Mutating a nanobody against ATPase P

The target was ATPase P from Betaproteobacteria, or possibly one domain of it: MTVCEFGIIGMRDEQCLRTVTNAIQDLPGITHVEITLASGRATIEFGTFVSEADIRQAVEDAGFATE

The starting nanobody, numbered sequentially rather than by an antibody scheme, was: QVKLQESGGGLVQPGGSLRLSCASSVPVSILEGIGWYRQAPGKQRELVAGILNDGDTKYADSVKGRFTISRDDAKNTVFLQMNSLTTEDTAVYYCNAELRGDDTLSFYWGQGTQVTVSS

Here is the predicted structure of the unmutated complex.
């Protein structure tokens, strides 16, 4: 069980927040997603079949940059 | 924070019924929503049924009239009654809960319970 934190750029409203959250949740082994809209901070809990890089890629594929 | 545990899955013949349970480590009444998703082999996870904190329910078109979601606040548990099952209902069923803060959205997933409809 691993936790990562990173920033997400470009989320403007709740629709963006749900889009990013859904992109992350589609990955195997995600157990918790917490994203704060104003700060852009994401905290993700996941298992051994996914990496922080995979999570960041899913966010970027959804149209949002990561920092 | 929030832990979800599914139970009630299994093997059942077409036309049969199952009742799934999702036990929450927190009161269901504090959640923005809680419900069930399913994922069949080779397919994306899809919403099956959800119940919001105001009591409103949502169902996928494919299950309307056959599935009923309910909650028991005293037991911190949500149920999915599945009737008239077909092989198309075969999937892993996941409980999912949404918790909302001021500007924060959090989602929690259970580990899933297998439902297999087979003759």
């Amino acid at each position: 069980m691993t936790v990562c934190e990173f920033g997400i750029i470009g989320m403007r409203d709740e629709q963006c927040l749900r889009t990013v959250t859904n992109a992350i949740q589609d990955l195997p082994g995600i157990t918790h997603v917490e994203i704060t809209l104003a700060s852009g901070r994401a905290t993700i809990e996941f298992g051994t079949f996914v990496s922080e890089a995979d999570i960041r890629q899913a966010v970027e594929d959804a149209g949002f940059a990561t920092e | 924070q929030v832990k979800l545990q599914e139970s009630g899955g299994g093997l059942v013949q077409p036309g049969g019924s199952l009742r799934l349970s999702c036990a929450s480590s927190v009161p269901v009444s504090i959640l923005e929503g809680i419900g069930w998703y399913r994922q069949a082999p080779g397919k994306q996870r899809e919403l099956v049924a959800g119940i919001l904190n105001d009591g409103d329910t949502k169902y996928a078109d494919s299950v309307k009239g056959r599935f009923t979601i309910s909650r028991d606040d005293a037991k911190n548990t949500v149920f999915l009654q599945m009737n008239s099952l077909t092989t198309e209902d075969t999937a892993v069923y996941y409980c999912n809960a949404e918790l909302r803060g001021d500007d924060t959205l959090s989602f929690y997933w259970g580990q899933g319970t297998q439902v297999t409809v087979s003759s």

All structures and binding outcomes here were predicted in silico, and none was measured.

The first design combined K58T, R100E and F107V, and its predicted effect was strongly positive. In the binder's CDR3 loop, R100 had formed a salt bridge with target E14 but lay near the similarly charged target R18. E100 paired with R18 instead, plausibly turning repulsion into attraction. V107 gave up the phenylalanine's contacts with target T21 and Q25 but kept the backbone hydrogen bond to target V33. Position 58, in CDR2, made no lasting contact. No single mutation could be credited, and all three passed into the new parent.

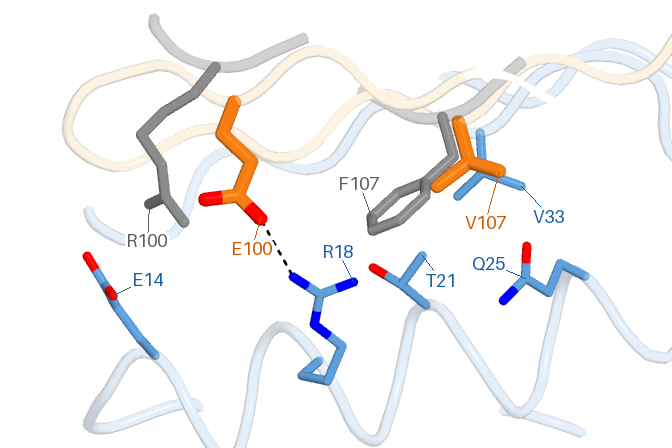
F107V and R100E, with old side chains in gray, new ones in orange, and target E14, R18, T21, Q25 and V33 in blue. These views use one predicted model apiece and draw its polar contacts as dashes; the text goes by what most predictions agree on, which may be fewer bonds.

Next came D103G, T104Q and S106G in CDR3, computed to be highly unfavorable. In the parent, D103 hydrogen-bonded to the backbone of target L37 and A38, T104 to target T36, and S106 to target E34. The variant could not be placed reliably. Perhaps it lost those bonds, or two glycines left the loop too flexible.

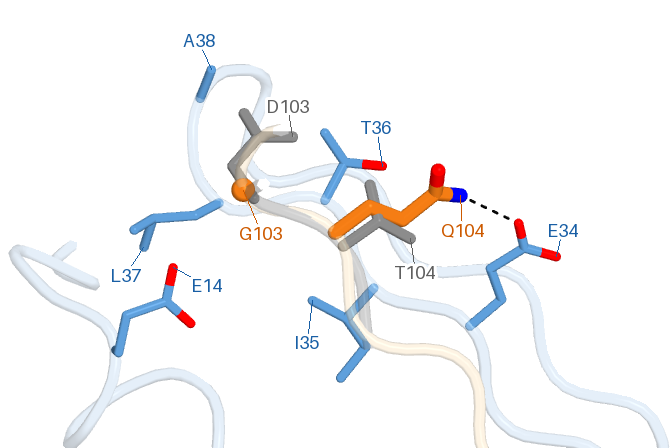
D103G and T104Q beside target E34, T36, L37 and A38.

E98K, V107Y and Y108F together were predicted to be very harmful. The parent's E98 formed a salt bridge with target R18, and Y108 hydrogen-bonded to target H32. No dependable pose emerged, but lysine would probably repel R18, and phenylalanine lacks tyrosine's hydroxyl.

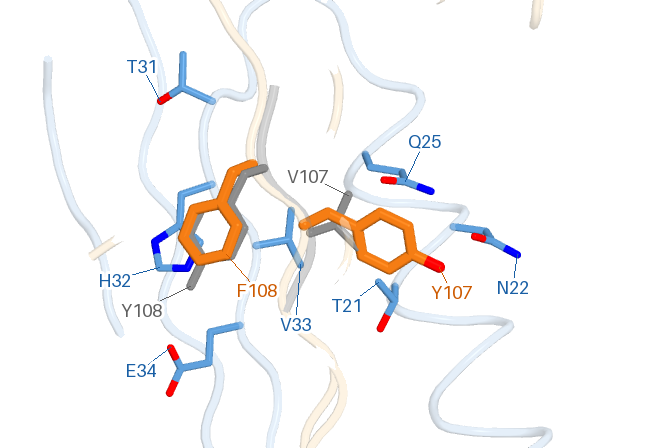
V107Y and Y108F near target T21, Q25, H32 and V33.

Pairing T104D with Y108F was expected to reduce affinity sharply. The binding mode was again uncertain. T104 had rested against target E34, so an aspartate may have brought two negative charges together, although Y108F could also have contributed.

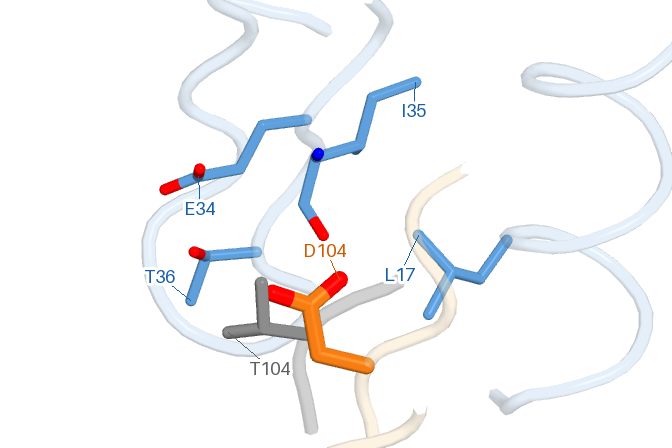
T104D, overlaid on the parent's pose, with target E34, I35 and T36.

The single CDR3 mutation L99D was predicted to be helpful and was kept. Neither residue steadily touched the target, and a hydrogen bond from binder Q1 to target H32, gained in the first design, disappeared. The contacts did not explain the improvement.

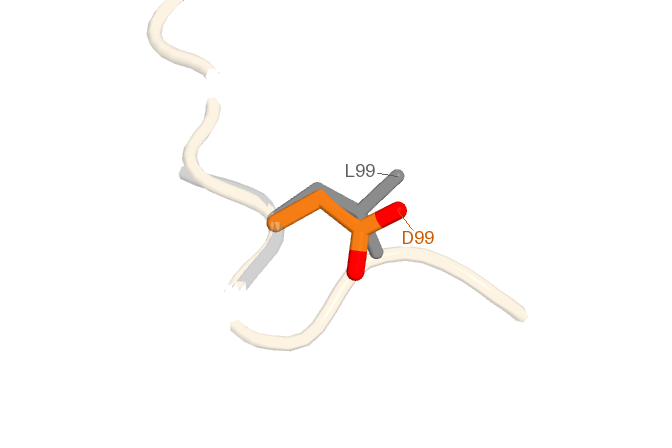
L99D, with no target residue near enough to draw.

D56A, in CDR2, had a negative predicted effect, so the parent stayed. Neither aspartate nor alanine made a stable target contact, which left the cause unclear.

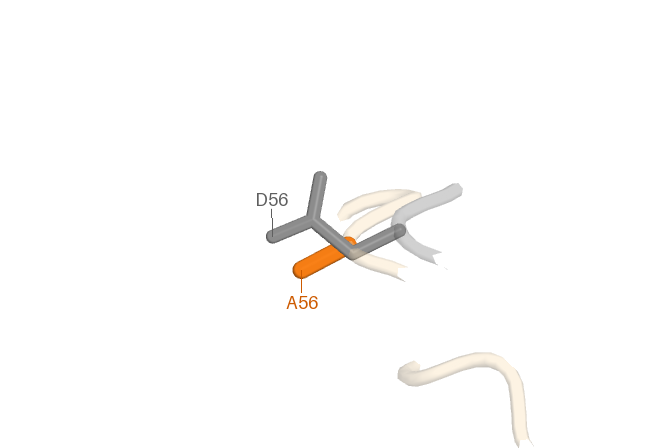
D56A, with no target residue in range.

D102G, in CDR3, was predicted to be harmless but brought no gain and was set aside. The aspartate had only grazed target E14, so there was probably little to lose. Elsewhere, binder D103 gained contact with target L37, while binder S106 lost its hydrogen bond to target E34.

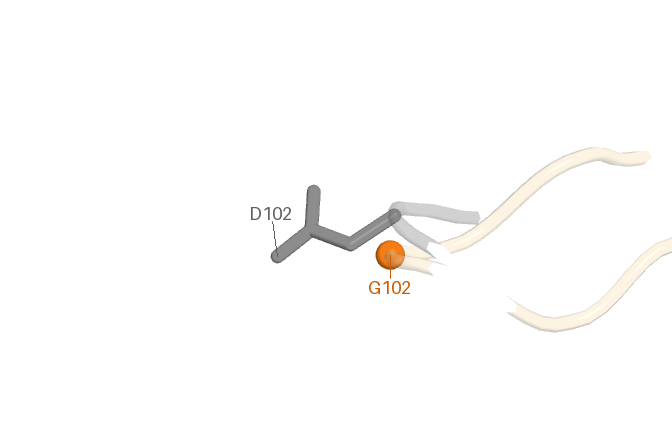
D102G, with no target residue close enough to show.

Two CDR1 mutations, L31F and I34M, were computed to be favorable and entered the parent. Both positions stayed hydrophobic, and neither engaged the target before or after. An effect on the nanobody's own packing was conceivable, but the contacts offered no reason.

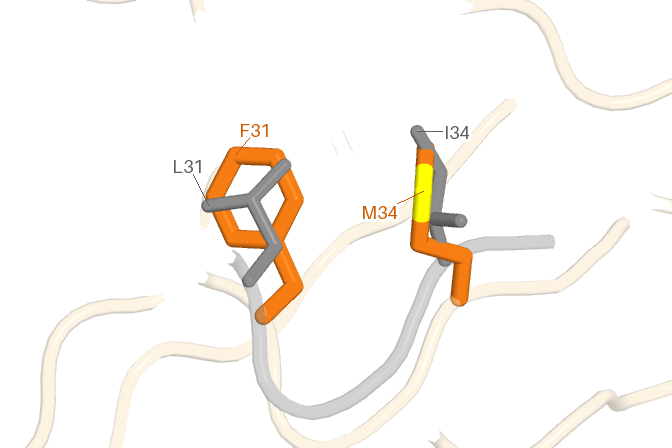
L31F and I34M, with no target residue nearby.

The next design carried S29T, E32D and D102G, and was expected to enhance affinity. It became the parent. None of the new residues held a target contact, though binder T104 now also leaned against target T36. Since D102G alone had been neutral in an earlier parent, the gain may have come from the two CDR1 mutations or from the combination.

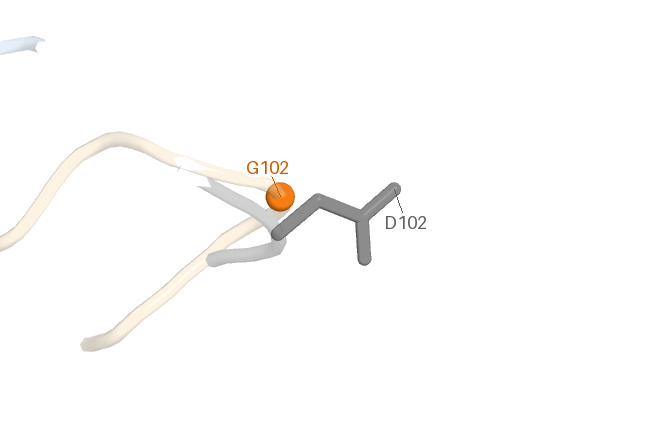
D102G in this design, with no target residue in range.

For E100Y, D103Q and S106P, the predicted effect was strongly negative. No trustworthy pose was found. Tyrosine could not keep E100's salt bridge with target R18, glutamine may have disturbed position 103's fit against target L37 and A38, and proline may have distorted the stretch of CDR3 that paired with the target's strand.

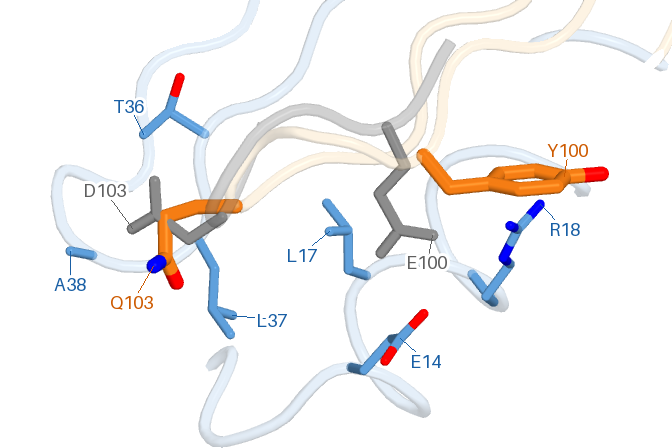
E100Y and D103Q, overlaid on the parent's pose, with target E14, R18, L37 and A38.

G33A, in CDR1, was computed to be neutral and was not retained. The position had no steady contact with the target, with or without the added methyl group.

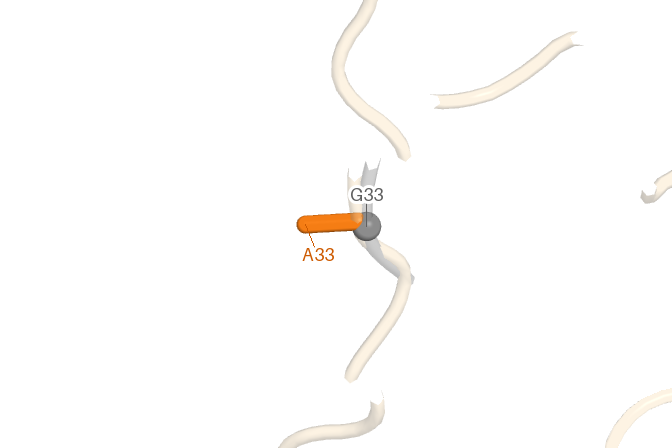
G33A, with no target residue near enough to draw.

V107I with Y108L was predicted to be very harmful. I107 kept the backbone bond to target V33 and reached target T21, L108 still lay against target H32, and binder S106 gained a hydrogen bond to that histidine. These contacts did not account for the loss, though an aromatic ring may suit H32 better than leucine does.

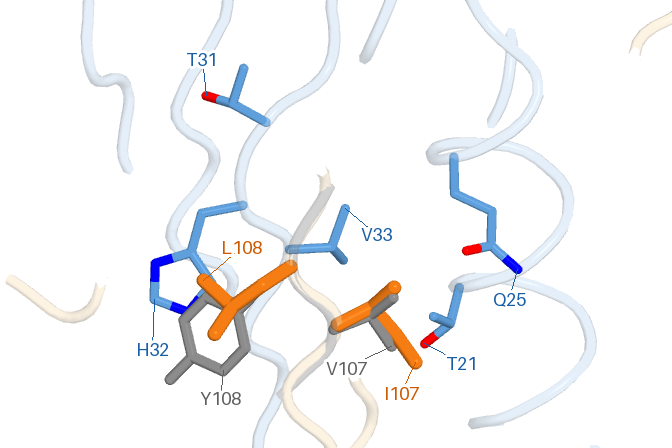
V107I and Y108L alongside target T21, H32 and V33.

N53S, in CDR2, was expected to leave affinity about the same, and the parent was unchanged. Neither small polar side chain engaged the target consistently.

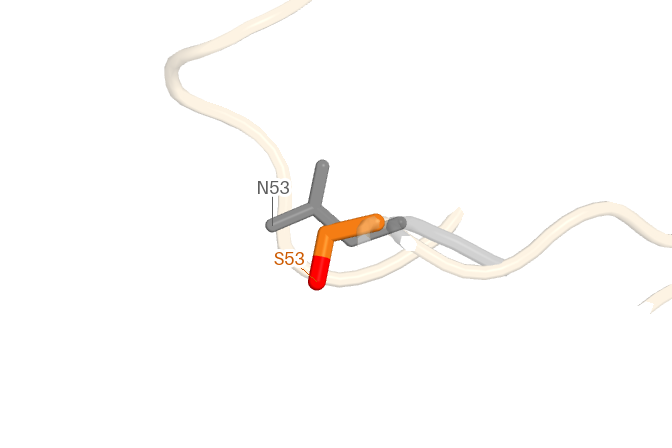
N53S, with no target residue close enough to show.

E98W and T104S were computed to be highly unfavorable. Tryptophan lost the salt bridge with target R18 and found no replacement contact, and binder L105 also lost touch with R18. Serine still touched target T36 but lacked threonine's hydrogen bond to it and its contact with target E34. Either mutation could have been costly.

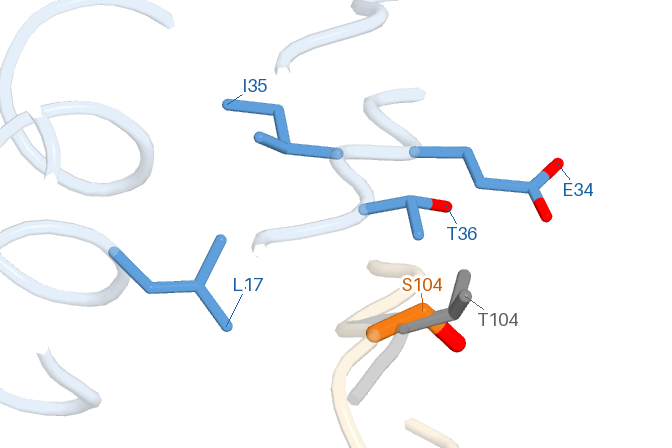
T104S with target L17, E34, I35 and T36.

D56A then returned alongside G101R in CDR3, and the pair was predicted to be helpful and was adopted. Neither position made a lasting target contact. Because D56A alone had been unfavorable in an earlier parent, G101R was the likelier source of the gain. Arginine might have offset the charge of its acidic neighbors in the loop, but the contacts did not show this.

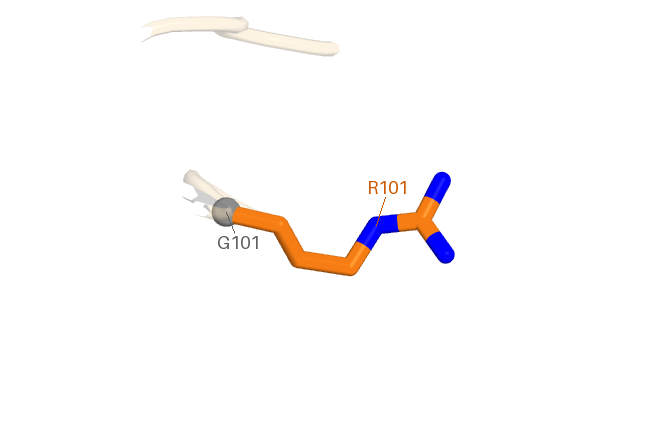
G101R, with no target residue in range.

L105H, S106K and Y108T were expected to reduce affinity greatly. L105 had nestled against L17, R18 and T21 on the target's helix. Histidine kept the backbone bond to target I35 but no longer reached T21, and was probably too polar for this site. K106 touched target E34 without serine's hydrogen bond, and T108 hydrogen-bonded to target H32 in place of tyrosine's packing. Binder W109 also stopped resting against target Q25.

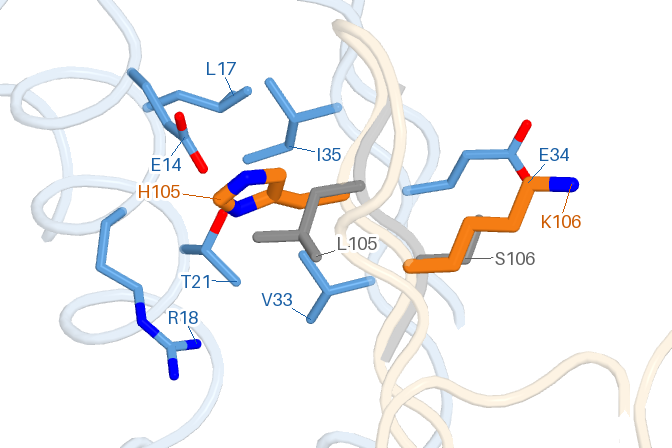
L105H and S106K near target L17, R18, T21, E34 and I35.

The best design overall was therefore the one that added D56A and G101R, and it was predicted to bind far better than the start. It also carried S29T, L31F, E32D, I34M, K58T, L99D, R100E, D102G and F107V, giving this sequence: QVKLQESGGGLVQPGGSLRLSCASSVPVTIFDGMGWYRQAPGKQRELVAGILNDGATTYADSVKGRFTISRDDAKNTVFLQMNSLTTEDTAVYYCNAEDERGDTLSVYWGQGTQVTVSS

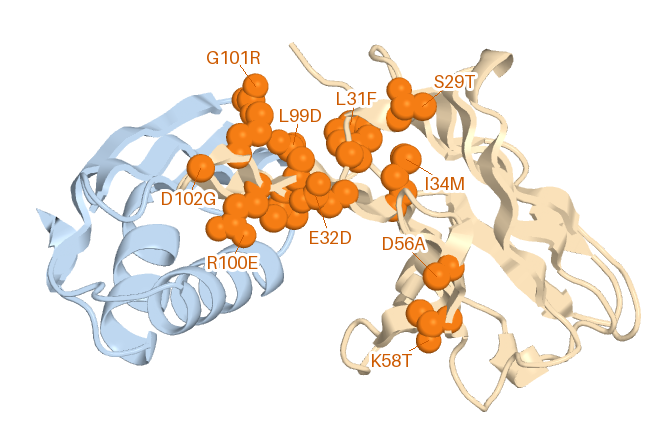
The final complex, with the target in pale blue, the binder in pale orange, and side chains that differ from the start as orange spheres.

For this target, the predictions favored a CDR3 running alongside the target's strand, with backbone hydrogen bonds from binder D103, L105, V107 and framework W109 to target L37, I35, V33 and T31, respectively. They favored glutamates at binder positions 98 and 100 to pair with target R18, even with target E14 close to E100. Further along the binder, they favored aspartate at 103 by the target's loop, threonine at 104 for target T36, hydrophobic leucine at 105 against the helix, serine at 106 for target E34, compact valine at 107 and aromatic tyrosine at 108 against target H32. From the framework, W109 and R45 reached target Q25, and K3 paired with target E45.

The predictions disfavored designs that removed either glutamate, put glycine or proline into the paired stretch, or replaced T104, L105 or Y108, although these preferences all came from mutations made in groups. After the first design, every predicted gain came from leaving that core alone and changing positions with little or no target contact.